Target, rubredoxin: MGSSTSPRMEWIWHTEVDKMAKYECQVCGYVYDEAEGDPDNDIPAGTKWEDLPDDWVCPVCGASKDQFEKIED

Starting antibody Fv (heavy chain HC, light chain LC, each numbered sequentially): VH: QVQLQQSGAEVKKPGESLKISCKGSGYTFTKHLIGWVRQMPGKGLEWMGIIYPGISYIRYSPSFQGQVTISADKSISTAYMQWSSLKASDTAMYYCARGLTYEDEDGREVMISAFGIWGQGTMVTVSS VL: DIQMTQSPSTLSASVGDRVTITCRASQSISNYLAWYQQKPGKAPKLLIYQASTLESGVPSRFSGSESGTEFTLTISSLQPDDFATYYCQQGKKGIYTFGQGTKLEIK

Predicted structure:
């Protein structure tokens, strides 16, 4: 009975994937896609915006996080 | 000492291909974007696109998307613009320009959306 | 697409005059606005970036300001070297747009 892959865990996984967001650099237009991350700078796929280090910068233009805007659906 | 040296003037016929160049010197080529700007005779400036050679990041103006190809060769610090089939309406001066940057407190180059260093221009004339 | 409407298209003035050139953006561009000077046969030269910051080596008689989506270039006392064509340029999100230019002519 007690599987470690309960329906609740599976639901949480699907919900977070469906809610992966994108953030656009207002300087250069680079898009940080949470689903893709920034692996070349040690940010794995699935890293949420709020979990990005505060000192992470746009890999294209060097802009800080405060120069990004969330892309609204 | 920072310079952008463009290839020489071109006189071409409609239907011919062309590749013009912009060689950067006196700076780290891969740390700065290069933009291309067209100026038709007697007309204003038109942005065509940009390339960030360090990661091959390219953006085109909607007006020029599919009309030209922007590229770079990092090994010789050179950016290119290329037409596969020239038209008479391509007659213009073409400038390359380097994006302005400043150095942040960690020593990283941060891009500013302005062009601080300009090449001398390449005049392209397309006529029968 | 962000459009930049620059005015006037042509401006006649005398040495010593105060002149103002205006660009209006069709939507908010923050301070991602630059001003350029171009003389015949020459590449453009950057004067001002980030709406109001003077590029190194540019005379202090040049200044830039912004109010909402309206941006101004001011030359406080026109000099003979200032007769040229001026362009504004927005650069938000890696898309760049020039105004159509203002030709500053000697009266």
């Amino acid at each position: 009975m007690g599987s470690s892959t309960s329906p609740r865990m599976e639901w949480i996984w699907h919900t977070e994937v469906d809610k992966m967001a994108k953030y656009e650099c207002q300087v250069c237009g680079y898009v940080y896609d949470e689903a893709e991350g920034d692996p070349d700078n040690d940010i794995p796929a699935g890293t949420k915006w709020e979990d990005l280090p505060d000192d992470w910068v746009c890999p294209v233009c060097g802009a800080s996080k405060d120069q990004f805007e969330k892309i609204e659906d | 000492q920072v310079q952008l040296q463009q290839s020489g003037a071109e006189v071409k016929k409609p239907g011919e291909s062309l590749k013009i160049s912009c060689k950067g010197s006196g700076y780290t080529f891969t740390k700065h974007l290069i933009g291309w700007v067209r100026q038709m005779p007697g007309k204003g400036l038109e942005w065509m696109g940009i390339i960030y050679p360090g990661i091959s990041y390219i953006r085109y103006s909607p007006s020029f998307q599919g009309q030209v190809t922007i590229s770079a060769d990092k090994s010789i610090s050179t950016a290119y613009m290329q037409w596969s089939s020239l038209k008479a309406s391509d007659t213009a001066m073409y400038y390359c320009a380097r994006g302005l940057t400043y150095e942040d407190e960690d020593g990283r180059e941060v891009m500013i959306s302005a062009f601080g260093i300009w090449g001398q221009g390449t005049m392209v004339t397309v006529s029968s | 697409d962000i459009q930049m409407t620059q005015s006037p298209s042509t401006l006649s003035a005398s040495v010593g005059d105060r002149v103002t050139i205006t660009c209006r953006a069709s939507q908010s561009i923050s301070n991602y606005l630059a001003w350029y000077q171009q003389k015949p046969g020459k590449a453009p030269k950057l004067l001002i970036y980030q709406a109001s910051t003077l590029e190194s080596g540019v005379p202090s008689r040049f200044s830039g300001s912004e109010s909402g989506t309206e941006f101004t270039l001011t030359i406080s006392s026109l000099q003979p070297d200032d007769f040229a064509t001026y362009y504004c340029q927005q650069g938000k999100k890696g898309i760049y747009t020039f105004g159509q230019g203002t030709k500053l002519e000697i009266k």

All structures and binding effects here are computed in silico rather than measured.

## Mutant 1

Q: With the starting design as the template, what do HC p.Tyr52Phe and LC p.Ser30Asp do together?

A: The mutant scores level with the template, which is retained. In CDR-H2, either ring at HC 52 rests against target Val60, while LC 30 in CDR-L1 has no lasting target contact as Ser or Asp. Elsewhere, contacts are traded: for example, HC Tyr57 gains a hydrogen bond to the backbone of target Gly29, and HC Arg59 loses its bond to that of Cys28.

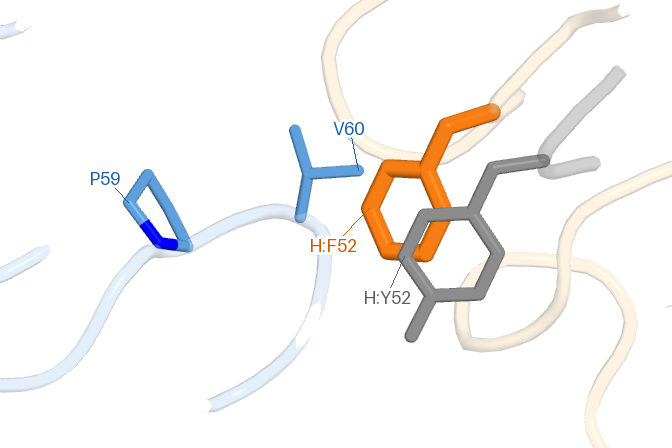
HC p.Tyr52Phe, with the old side chain in gray, the new one in orange, and target Pro59 and Val60 in blue. Only one of the repeated predictions is pictured each time, with dashes for its possible hydrogen bonds; only those that persist from model to model count as bonds in the text.

## Mutant 2

Q: How does HC p.Tyr52Phe fare alone?

A: Predicted binding is essentially unchanged, and the template stays. Phe lacks the hydroxyl of Tyr but still lies against target Val60, suggesting that the ring is what this nonpolar contact needs.

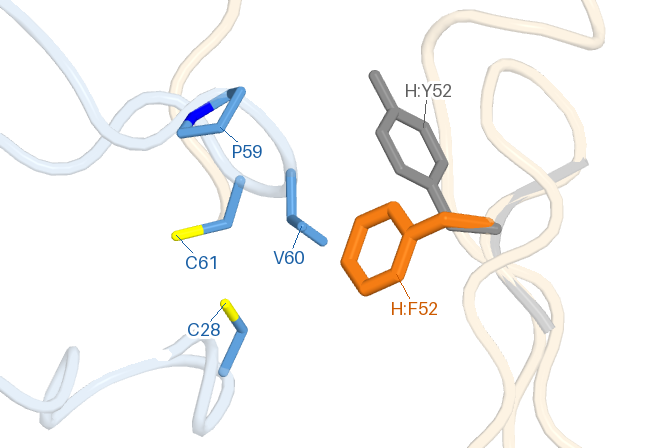
HC p.Tyr52Phe beside target Cys28, Pro59, Val60 and Cys61.

## Mutant 3

Q: What follows from LC p.Lys93Arg in CDR-L3?

A: It scores on a par with the template, so Lys remains. Both residues touch target Glu24 and Gln26, form a salt bridge with Glu24, and make backbone-to-backbone hydrogen bonds with Gln26 and Val27. Either long, positive side chain appears to serve.

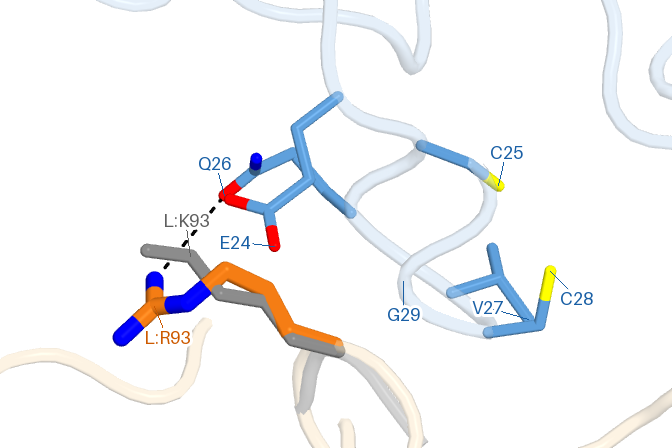
LC p.Lys93Arg with target residues Glu24 through Gly29.

## Mutant 4

Q: What is the effect of HC p.Ser113Glu in CDR-H3?

A: The mutation is predicted to diminish binding and is dropped. Ser only grazes target Val27, and with Glu the complex cannot be modelled reliably. A longer, charged side chain may fit poorly beside that nonpolar valine.

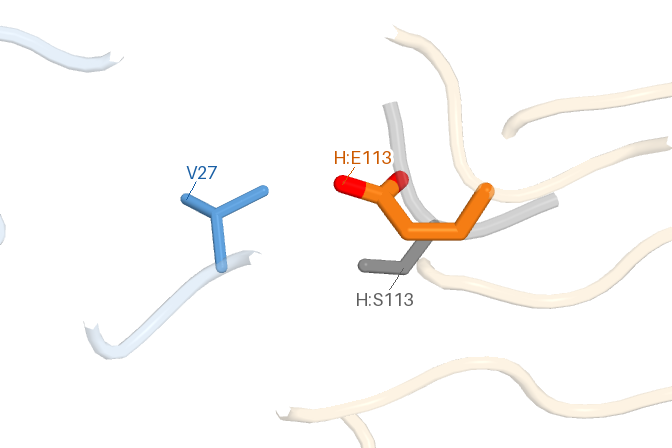
HC p.Ser113Glu near target Val27.

## Mutant 5

Q: How does HC p.Met111Leu, also in CDR-H3, compare with the template?

A: It is predicted to boost binding and becomes the new template. Met lies against target Val27, Cys28 and Cys61. Leu gives up Cys28 but keeps the others, along with the backbone-to-backbone hydrogen bond to Cys61. The contacts do not explain the gain, though a less flexible side chain might cost less to hold in place.

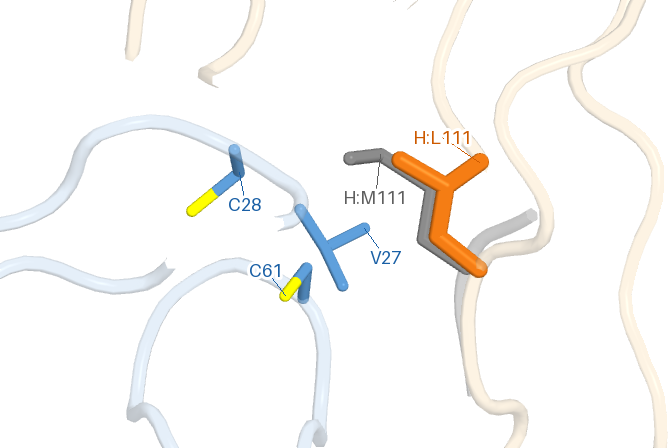
HC p.Met111Leu with target Val27, Cys28 and Cys61.

## Mutant 6

Q: What does HC p.Val110Ile do next to the new Leu111?

A: This mutant scores below the template, and Val is kept. Both side chains meet target Gly62, so the added carbon finds no new partner. Glycine lets a neighbor come right up to the backbone, and Val may already fill the available space.

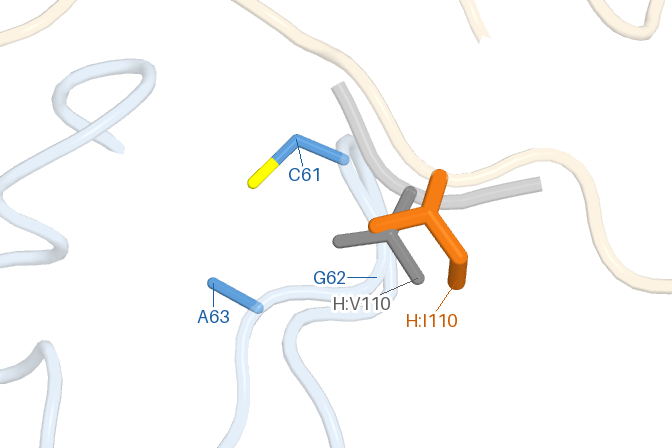
HC p.Val110Ile with target Cys61, Gly62 and Ala63.

## Mutant 7

Q: What happens when HC p.Arg108Thr, HC p.Leu111Val and LC p.Gly94Thr are combined?

A: They are predicted to destabilize the complex severely, and none is kept. In the template, HC Arg108 touches target Val57, HC Leu111 meets Val27 and Cys61, and LC Gly94 bonds backbone to backbone with Val27. The mutant has no dependable modelled position. Shorter HC side chains could lose reach, or Thr could crowd the LC backbone pairing, but the effects cannot be separated.

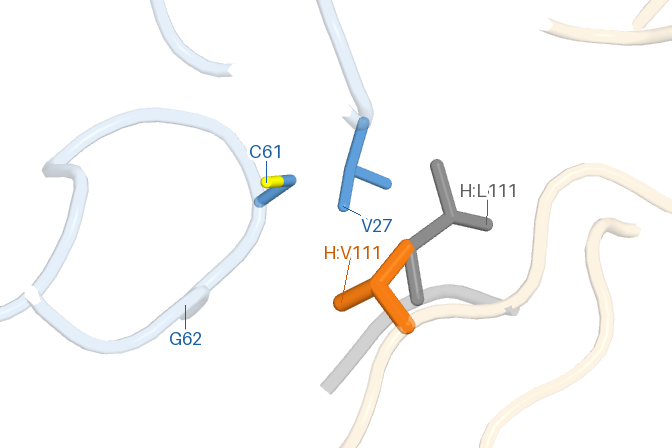
HC p.Leu111Val, overlaid on the template's pose, with target Val27, Cys61 and Gly62.

## Mutant 8

Q: And what of HC p.Arg108Phe with LC p.Gly94Leu?

A: The pair scores far below the template and is discarded. The binding geometry is too uncertain to say what becomes of the contacts with target Val57 and Val27. Again LC 94 acquires a side chain where the backbones meet, but again HC Arg108 is lost too, so either could be responsible.

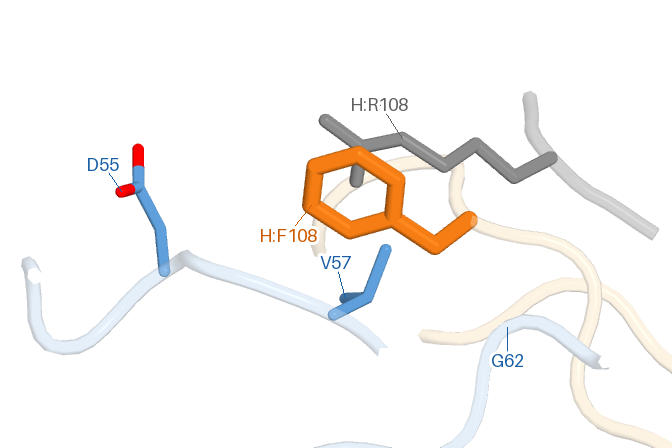
HC p.Arg108Phe, overlaid on the template's pose, with target Asp55, Val57 and Gly62.

## Mutant 9

Q: How does HC p.Val110Leu turn out?

A: Leu is predicted to diminish binding, so Val stays. The contact with target Gly62 persists, but HC Arg108 leaves target Val57, HC Leu111 leaves Val27, and HC Arg59 loses its bond to Cys28. New CDR-H2 contacts with target Tyr30 and Pro59 apparently do not compensate. Together with Ile, this suggests that extra bulk at HC 110 is unwelcome.

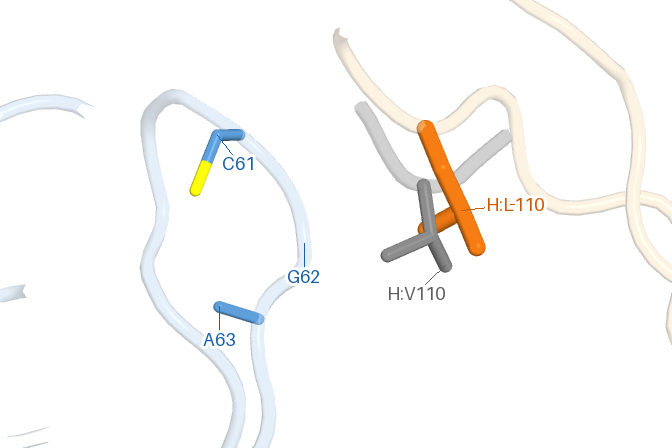
HC p.Val110Leu with target Cys61, Gly62 and Ala63.

## Mutant 10

Q: What results from HC p.Tyr52Phe, HC p.Gly116Ala and LC p.Leu33Phe together?

A: The mutant scores above the template, and all three mutations carry forward. HC Phe52 keeps target Val60 but loses the Cys61 contact that Tyr makes in the outgoing template. Neither HC 116 nor LC 33 steadily touches the target, before or after. Since Phe52 alone is neutral in the starting design, these two may help by shaping their loops, but the contacts offer no explanation.

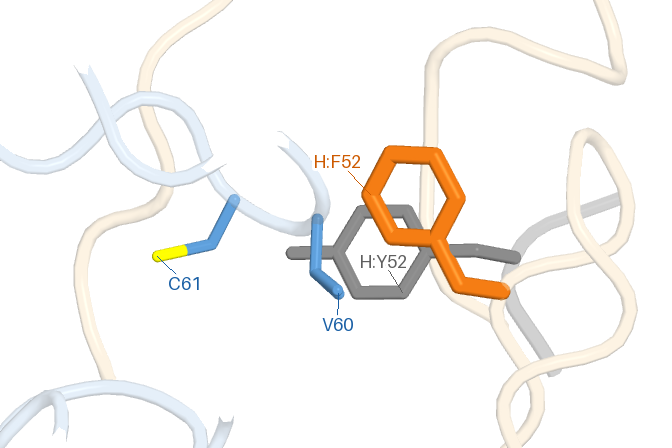
HC p.Tyr52Phe with target Val60 and Cys61.

## Mutant 11

Q: What does HC p.Tyr57Arg do in CDR-H2?

A: It is predicted to destabilize the complex, and Tyr is retained. Tyr hydrogen-bonds to the target backbone at Cys28 and Tyr30 while leaning on Tyr30 and Val60. Arg bonds to the backbone at Cys28 and Gly29 and still reaches Val60, but loses Tyr30 altogether. The aromatic ring probably supplies a fit that hydrogen bonds alone cannot replace.

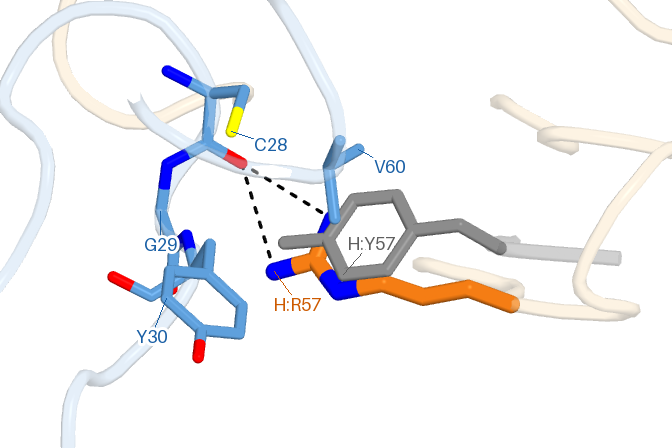
HC p.Tyr57Arg with target Cys28, Gly29, Tyr30 and Val60.

## Mutant 12

Q: How does HC p.Lys31Ser in CDR-H1 compare?

A: It scores about the same as the template and is not adopted. Neither residue holds a contact with the target, which likely explains why the length and charge of Lys are dispensable.

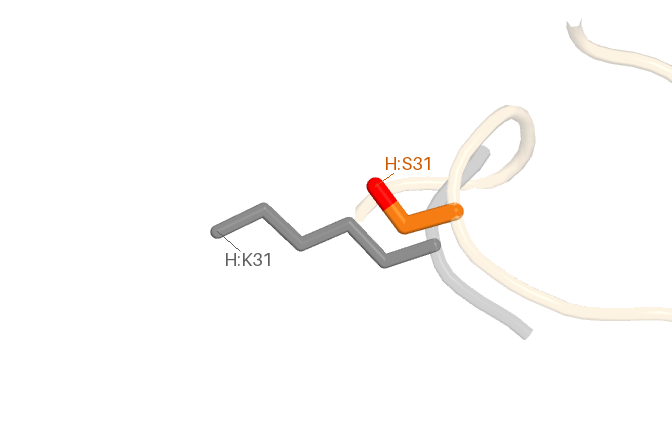
HC p.Lys31Ser, with no target residue near enough to be drawn.

## Mutant 13

Q: What comes of combining HC p.Ile55Asp, HC p.Tyr57Arg and LC p.Gly94Asp?

A: The set is predicted to diminish binding sharply and is rejected. No trustworthy arrangement of the complex emerges. Arg57 is already unfavorable alone, and the aspartates may add to the damage. One puts charge where HC Ile55 meets nonpolar target Val60, and the other adds charge and bulk where LC Gly94 pairs with the Val27 backbone.

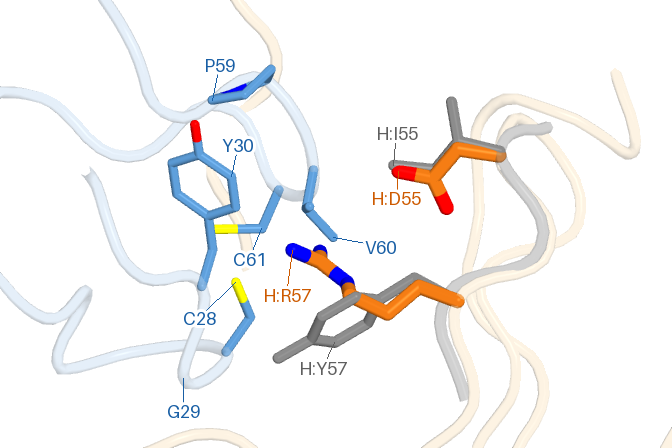
HC p.Tyr57Arg and p.Ile55Asp, overlaid on the template's pose, with target Cys28 to Tyr30 and Pro59 to Cys61.

## Mutant 14

Q: What is the effect of LC p.Lys93Phe?

A: Phe scores below Lys, which stays. The ring still touches target Gln26, and the backbone hydrogen bond moves from Gln26 to Val27, but all contact with Glu24 disappears, including the salt bridge. HC Arg59 also loses its bond to target Cys28. Because Arg is tolerated at LC 93, positive charge seems to be the useful property.

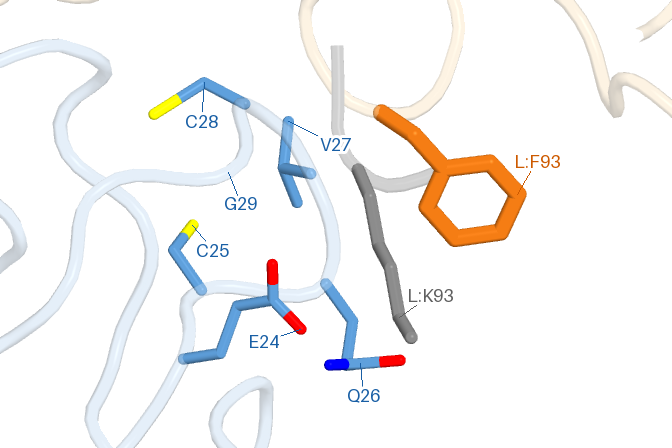
LC p.Lys93Phe with target residues Glu24 through Gly29.

## Mutant 15

Q: How do HC p.Arg59Met and LC p.Gly91Pro fare as a pair?

A: They are predicted to destabilize the complex greatly, leaving the template in place. HC Arg59 hydrogen-bonds to the backbone of target Cys28, and LC Gly91 skims Gln26 and Val27, whereas the mutant cannot be placed with confidence. A Met side chain cannot donate that bond, and Pro could distort CDR-L3, but neither mutation is tested alone.

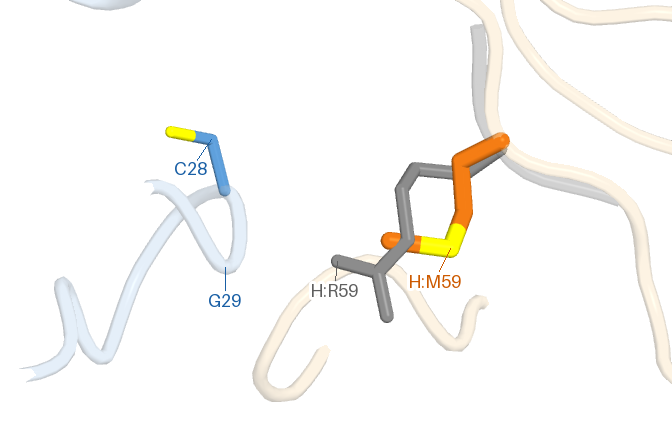
HC p.Arg59Met, overlaid on the template's pose, with target Cys28 and Gly29.

## Mutant 16

Q: What do HC p.Gly99Leu and HC p.Leu111Gln do in CDR-H3?

A: Together they are predicted to stabilize the complex, and both enter the template. HC 99 has no persistent target contact either way. Gln111 gives up Leu's contact with target Val27, keeps the packing and backbone bond with Cys61, and adds a hydrogen bond to the Val60 backbone, something its amide allows.

Elsewhere, HC Arg108 and HC Ser113 gain hydrogen bonds to the target backbone at Asp55 and Val27, respectively. HC Leu33 replaces HC Ile55 against Val60, and HC Arg59 releases Cys28. Better pairing with the target's backbone plausibly helps, although neither mutation can be credited alone.

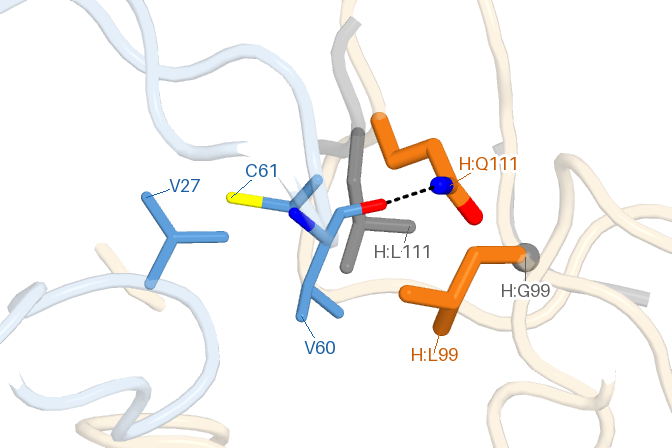
HC p.Leu111Gln and p.Gly99Leu with target Val27, Val60 and Cys61.

## Mutant 17

Q: What follows from HC p.Ser113Ile?

A: The mutant scores far below the template, so Ser is kept. Ile presses against target Val27 but lacks the hydroxyl that bonds to its backbone. With Glu also unfavorable, the position appears to need a small polar side chain.

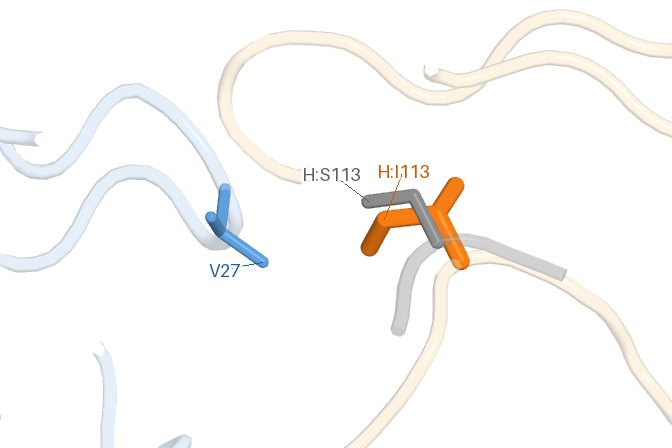
HC p.Ser113Ile beside target Val27.

## The resulting design

Mutant 16 is the best overall and scores far above the starting design, with moderate confidence in its predicted interface. It carries HC p.Tyr52Phe, p.Gly99Leu, p.Met111Gln (by way of Leu) and p.Gly116Ala, plus LC p.Leu33Phe.

Final sequence: VH: QVQLQQSGAEVKKPGESLKISCKGSGYTFTKHLIGWVRQMPGKGLEWMGIIFPGISYIRYSPSFQGQVTISADKSISTAYMQWSSLKASDTAMYYCARLLTYEDEDGREVQISAFAIWGQGTMVTVSS VL: DIQMTQSPSTLSASVGDRVTITCRASQSISNYFAWYQQKPGKAPKLLIYQASTLESGVPSRFSGSESGTEFTLTISSLQPDDFATYYCQQGKKGIYTFGQGTKLEIK

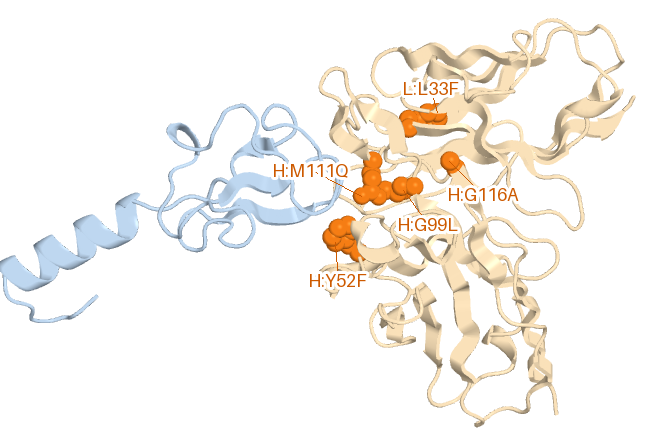
The whole final complex, with the target in pale blue, the binder in pale orange, and side chains that differ from the start as orange spheres.

## What rubredoxin wants from a binder

The predictions favor hydrogen bonds to the backbone of two target loops, around Val27 and Val60, supported by nonpolar contacts. In CDR-H2, that means Tyr at HC 57, which both bonds and packs, and an aromatic ring at HC 52 against target Val60. In CDR-H3, they favor compact Val at HC 110, small polar Ser at HC 113, and a residue at HC 111 that holds target Cys61, with Gln doing best when accompanied by HC Leu99. LC 93 is best left as Lys or Arg, facing target Glu24.

The predictions argue against more bulk at HC 110, Glu or Ile at HC 113, Arg at HC 57, and Phe in place of the charge at LC 93. Keeping LC Gly94, LC Gly91, HC Arg108 and HC Arg59 is also prudent: every mutant replacing them scores far below its template, though always with other mutations present.